Design review: a minibinder against archaeal ribosomal protein L18e

The target is the archaeal 50S ribosomal protein L18e.

Target sequence: MTKTNKEVLQMITNLKNMESKLISRVADEISRTGKKGREVNLTRLNRFTKENETIIVPGKVLGGGDIDHKITISALKFSRGALSKLEKSGSKIVPLYELMKEPVQGKKIRIIG

Starting binder: SKEEVMALIGRIALLRAIEIALQGLDDLEEVIETQTFTDKAGNEYTMVFSVIREGDSDWFEANIKYRPANQ

Modelled complex:
């Protein structure tokens, strides 16, 4: 292994440590609800999103209402009804770790906080 | 590899944007964060992102950009 390769490997290790600490901080923020949890139903998603938008819900997606366009969505939990209706709309349900694997350069991402 | 570094930087940027959205922006309409990483070989990697409140809602827009050292 060359010196340059070892230096890149060390940077990768440092970045993985940063990622791990940041995951922990995000989990803490999600758990630190002095407010009710982040829950959103399909009526709200349908009203506030447009086709092909990427949405992150750090909470639960509920099956109330309907959605008439496709989105890419990541959430902590989906009700069974929400899953069914999102699939019918052609929406892509993506675990956050899979969403993070795609290049995010120049990507607009909407987050419910 | 440099591809692996860029992927990690992208994930860190996304996680940080989520953290900012969860914390909220208080009275601010926008938070902009820039961070530069330099390896010992002198390659620089820059992460720039913004988190913007969509009106008075609990929705936020994150715009993420990052570059390898030779951009």
């Amino acid at each position: 292994m060359t010196k340059t390769n070892k230096e890149v490997l060390q940077m990768i290790t440092n970045l993985k440590n940063m990622e791990s600490k940041l995951i922990s901080r995000v989990a803490d923020e999600i758990s630190r609800t002095g407010k009710k949890g982040r829950e959103v139903n399909l009526t709200r998603l349908n009203r506030f999103t447009k086709e092909n938008e990427t949405i992150i819900v750090p909470g639960k997606v509920l099956g109330g209402g309907d959605i008439d366009h496709k989105i890419t969505i990541s959430a902590l939990k989906f009700s069974r009804g929400a899953l069914s209706k999102l699939e019918k709309s052609g929406s892509k349900i993506v675990p956050l770790y899979e969403l993070m694997k795609e290049p995010v350069q120049g990507k607009k991402i909407r987050i419910i906080g | 590899s440099k591809e692996e570094v860029m992927a990690l930087i992208g994930r860190i940027a996304l996680l940080r944007a989520i953290e900012i959205a969860l914390q909220g922006l208080d009275d601010l309409e926008e938070v902009i964060e820039t961070q530069t990483f330099t390896d010992k070989a002198g390659n620089e990697y820059t992460m720039v992102f913004s988190v913007i409140r969509e009106g008075d809602s609990d929705w936020f827009e994150a715009n993420i950009k990052y570059r390898p050292a030779n951009q």

All structures and binding outcomes described here are computed predictions, not measurements.

1. The first mutant is R16D+E19Q, in the binder's helix. R16 sits near the like charge of target R25, while binder E19 forms a salt bridge with that arginine. Following R16D+E19Q, the complex shows greatly impaired predicted binding, and the starting design remains the running best. The mutant cannot be placed reliably on the target. Losing the salt bridge may outweigh any relief of repulsion, and aspartate also tends to destabilize helices.

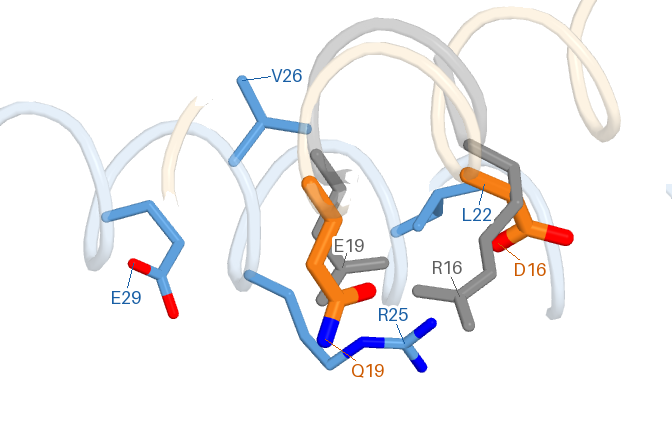
R16D+E19Q laid onto the earlier pose, with old side chains gray, new ones orange, and target L22, R25, V26 and E29 blue. Throughout, dashed lines are the polar contacts of just the one model drawn; a bond that most other predictions lack is treated as absent in the text.

2. A62D changes a third-strand residue whose backbone hydrogen-bonds to that of target I109. In this binder, A62D is predicted to reduce binding sharply, and it is dropped. No dependable bound structure emerges. A carboxylate is probably costly to bury where the strands pair, beside hydrophobic target side chains.

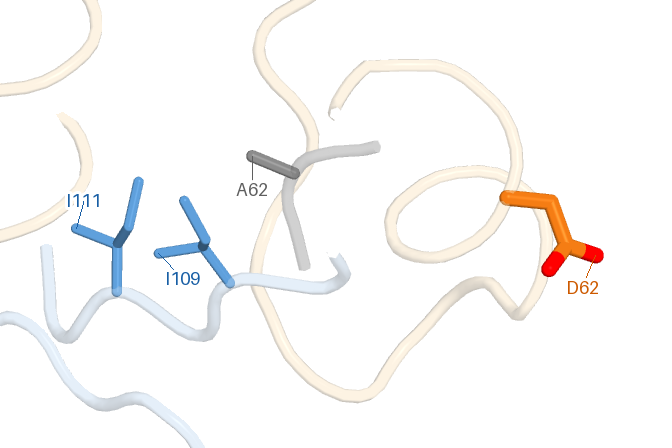
A62D laid onto the earlier pose, with target I109 and I111.

3. W59L+F60D alters the same strand. W59 lies against target L45, F48, T49, I55, R110 and I112, while F60 touches target G113 and pairs with the I111 backbone. The binder with W59L+F60D is expected to bind about as avidly as the running best, which stays in place. L59 keeps only target F48 and I112, D60 merely grazes target I111, and binder D58 loses its backbone bond to target G113. The contacts do not explain why these losses cost so little.

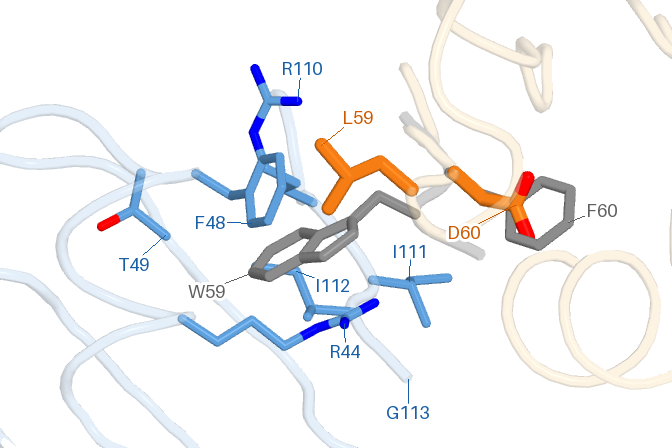
W59L+F60D with target R44, F48, T49 and R110 through G113.

4. I9L+E54M changes helix residue I9, which touches target L15, and second-strand E54, which forms a salt bridge with target R110. Introducing I9L+E54M is predicted to raise binding, making this mutant the running best. L9 still meets target L15, and M54 rests against R110 without the charge pairing. Leucine's greater preference for helices may help, but the contacts show no clear gain and neither edit is tested alone.

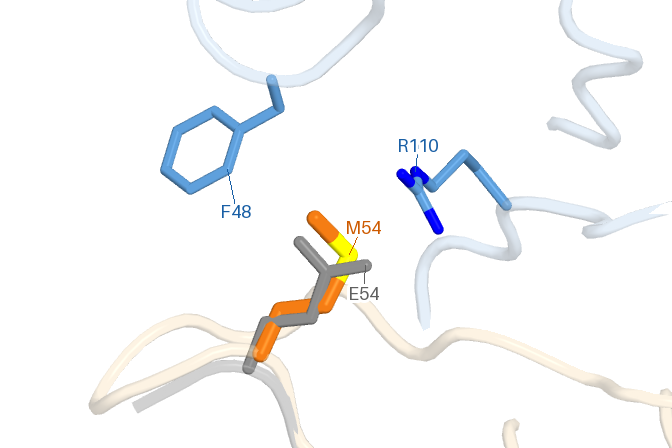
E54M with target F48 and R110.

5. V5A+L22I edits both ends of the helix. V5 touches target M11 and I12, and binder L22 touches target E29, R38 and P58. Once V5A+L22I is introduced, the modelled interaction weakens, so neither edit is kept. A5 only brushes the target, while I22 gains target I30 and loses R38. Alanine probably underfills its hydrophobic site, and isoleucine's branching near the backbone may fit less well than leucine's shape.

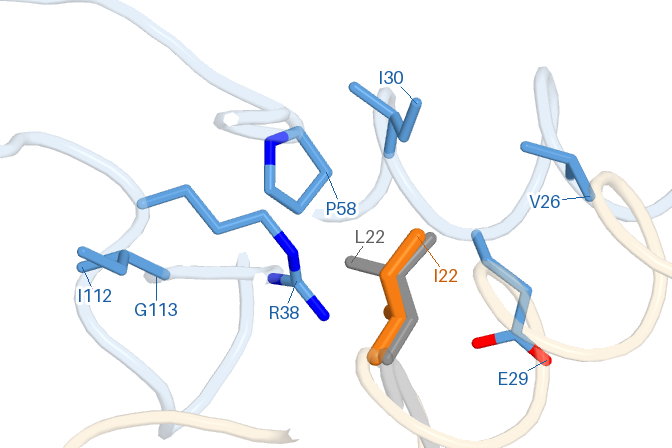
L22I with target V26, E29, I30, R38, P58, I112 and G113.

6. S1F+I12F replaces the terminal S1, in light contact with target V8 and I12, and the binder's helical I12, which sits against target L15, M18 and E19. Following S1F+I12F, computed binding is severely impaired, and the running best stands. F1 reaches target N5, V8 and L9. F12 meets target M18 and L22 but gives up L15 and E19. The ring may be too bulky between the helices, though its effect cannot be separated from that of S1F.

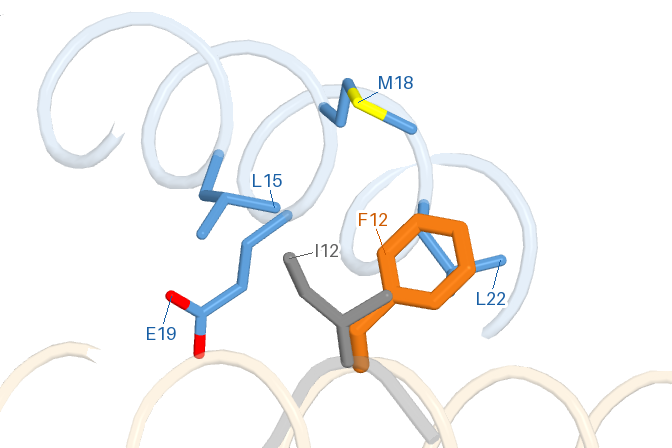
I12F with target L15, M18, E19 and L22.

7. G24W+D39W changes a loop glycine with no lasting target contact and a first-strand aspartate that skims target V8 and M11. In this binder, the pair greatly reduces predicted binding and is discarded. Neither tryptophan settles against the target, so the contacts offer little explanation. The cost may lie in the binder's own fold, perhaps in a loop that needs glycine's flexibility.

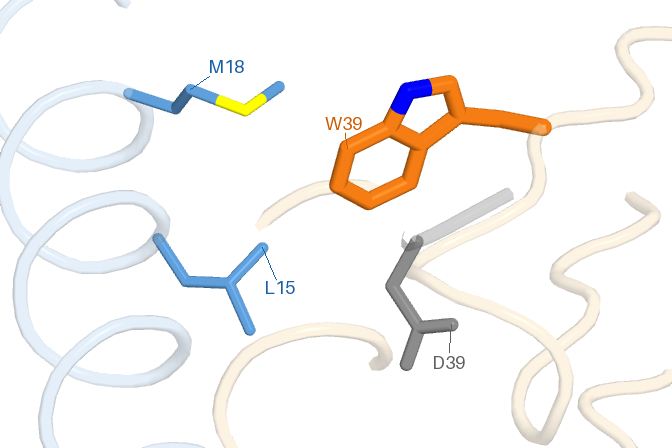
D39W with target L15 and M18, the old binder laid onto the new pose.

8. N63W+Y66G lies in the third strand, where N63 lightly contacts target K107 and K108, and Y66 has a backbone hydrogen bond with target Q105. The binder with N63W+Y66G is expected to bind far less avidly than the running best and is set aside. W63 leans on K108, but G66 lacks the hydrogen bond, and binder Y45 loses target M11. Glycine may loosen the strand's end more than the tryptophan can make up for.

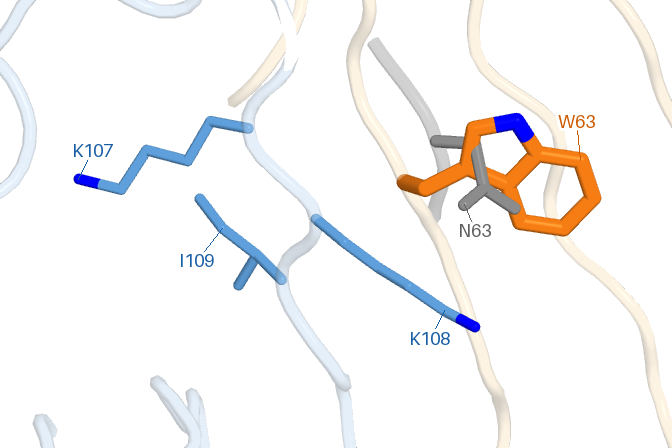
N63W with target K107, K108 and I109.

9. A17F enlarges a helix residue that just reaches target I111. Introducing A17F is predicted to lower binding substantially, so alanine stays. F17 contacts target I56, I109 and I111, but binder L14 loses target I56 and binder L22 loses target R38. The ring seems to act as a wedge, making its own contacts while displacing its neighbours.

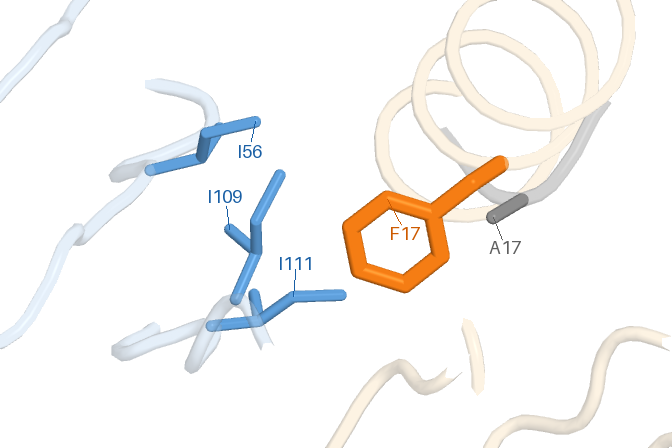
A17F with target I56, I109 and I111.

10. Q35K changes a first-strand residue in marginal contact with target M18. Once Q35K is introduced, the predicted interaction strengthens, and this mutant becomes the running best. K35 has no persistent target partner, but elsewhere binder L22, D39 and S57 gain contacts with target I30, M11 and I112, respectively. The benefit is probably indirect, perhaps through a change in how the binder seats itself.

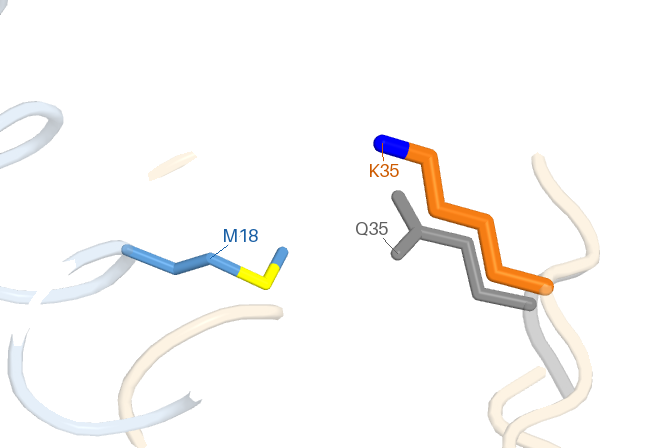
Q35K with target M18.

11. L22W+A62W replaces helical L22, now against target E29, I30, R38 and P58, and third-strand A62, now against target V104. Following L22W+A62W, the complex shows much poorer predicted binding, and both edits are dropped. W22 trades target R38 for L96, and W62 adds target K107 and I109. Binder L14 shifts from target I56 to L99. Despite the added contacts, the large rings likely force a less favorable fit.

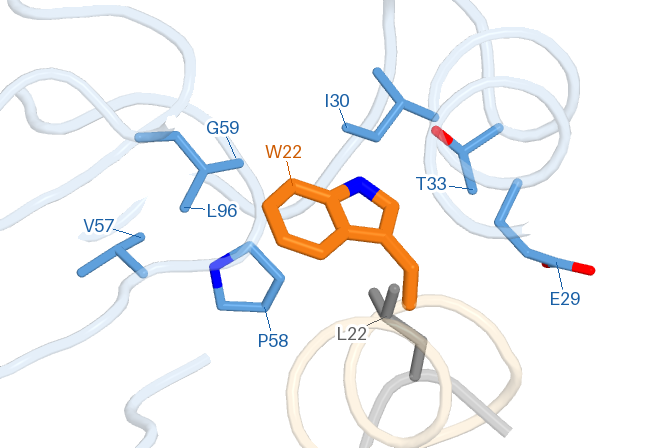
L22W with target E29, I30, T33, V57, P58, G59 and L96.

12. I12L+L22F changes two helix residues. Binder I12 contacts target L15, M18, E19 and L22, and binder L22 contacts target E29, I30, R38 and P58. In this binder, I12L+L22F markedly reduces computed binding and is not carried forward. L12 loses target L22, F22 loses target E29 and R38, and the salt bridge from binder E4 to target K16 disappears. Both replacements are hydrophobic, which suggests that shape matters at one or both sites.

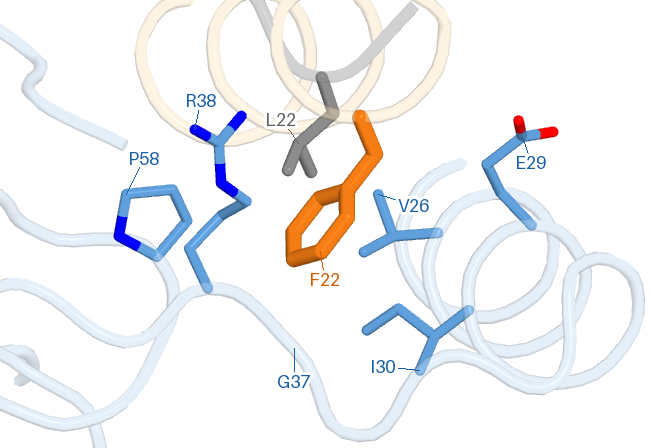
L22F with target V26, E29, I30, G37, R38 and P58.

13. S1R+K40N edits the terminal serine, which brushes target V8 and I12, and a loop lysine resting on target E7. The binder with S1R+K40N is expected to bind less avidly than the running best, which is retained. R1 touches target V8 and N40 still meets E7, while binder F60 and A62 lose target V104. Removing a positive charge beside E7 may contribute, although either edit could be responsible.

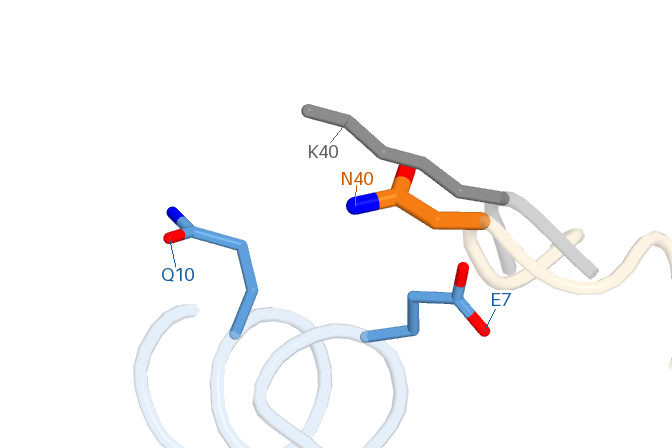
K40N with target E7 and Q10.

14. Q23F+I64V changes Q23, which grazes target E29 from the helix's end, and third-strand I64, which has a backbone hydrogen bond with target Q105. Introducing Q23F+I64V is predicted to lower binding steeply, and the running best is unchanged. The bound arrangement is too uncertain to read contacts from. An aromatic ring may suit the acidic neighbour poorly, or the shorter valine may weaken packing around the strand.

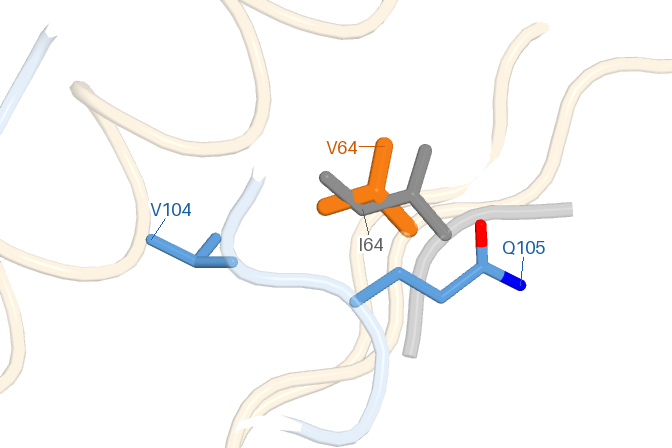
I64V with target V104 and Q105.

15. L14E replaces a helix leucine lying against target I56 and I109. Once L14E is introduced, the modelled interaction weakens drastically, so leucine is kept. The mutant has no trustworthy placement on the target. The likely cause is a charge pushed into a hydrophobic patch, where isoleucines cannot compensate glutamate for losing its surrounding water.

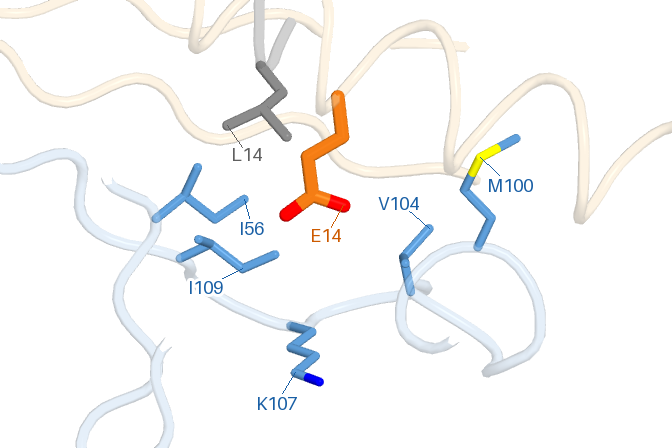
L14E with target I56, M100, V104, K107 and I109.

16. M54E+D58Y reverts second-strand M54, now without a stable target contact, and changes third-strand D58, whose backbone pairs with target I111. Following M54E+D58Y, the complex shows improved predicted binding and becomes the running best. E54 regains its salt bridge with target R110, and Y58 keeps the backbone pairing. Binder L14 gains target M100, while binder D56 loses its salt bridge with target R44. The restored charge pair and tyrosine's preference for strands may both help. Since the opposite edit at position 54 was also part of an improvement, glutamate cannot be given the credit alone.

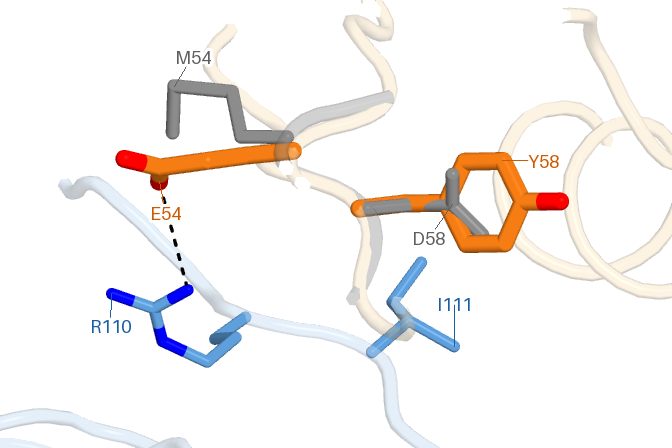
M54E+D58Y with target R110 and I111.

The best design overall is mutant 16, which differs from the start by I9L+Q35K+D58Y. It is predicted to bind far better than the starting binder, and its interface is modelled with confidence.

Final binder: SKEEVMALLGRIALLRAIEIALQGLDDLEEVIETKTFTDKAGNEYTMVFSVIREGDSYWFEANIKYRPANQ

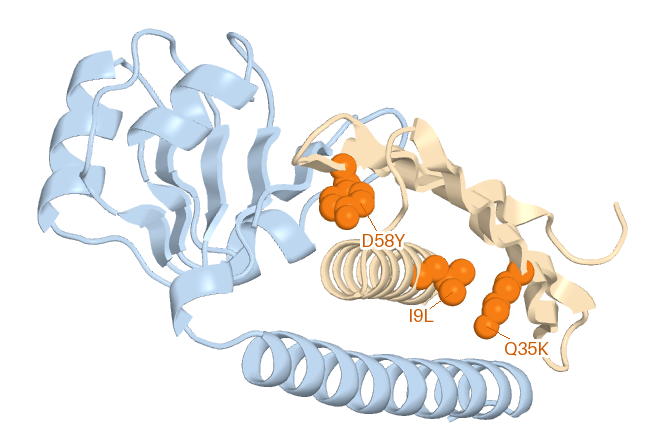
The final complex, with the target pale blue, the binder pale orange, and side chains that differ from the start as orange spheres.

The predictions favor a binder that lays an aliphatic helix face across the target's hydrophobic surface. Binder V5, L8, L9 and I12 cover the region around target M11, I12 and L15, supported by binder F37 and Y45. Binder L14, L15 and I18 cover the patch around target I56 and M100. The clearest evidence, from single edits, favors leucine over a charge at binder position 14 and alanine over a ring at 17. Isoleucine at 12 and leucine at 22 also look worth keeping, although they are only changed alongside other edits. Every replacement of binder L22 loses contact with target R38.

The favored design also runs its third strand along target Q105 to I111, with backbone hydrogen bonds from binder Y58, F60 and I64. This pairing is shifted by two residues from the starting model, so its exact register deserves caution. Strand-friendly side chains appear suitable, with alanine at 62, while positions 59 and 60 tolerate substitution in the starting design. Around this core, binder E4, R11, E19 and E54 form salt bridges with target K16, E19, R25 and R110, respectively, and lysine is favored at binder position 35 without a steady contact. The predictions argue against acidic residues at binder positions 14 and 62, against stripping charged partners from the rim, and against adding large rings where smaller side chains already fit.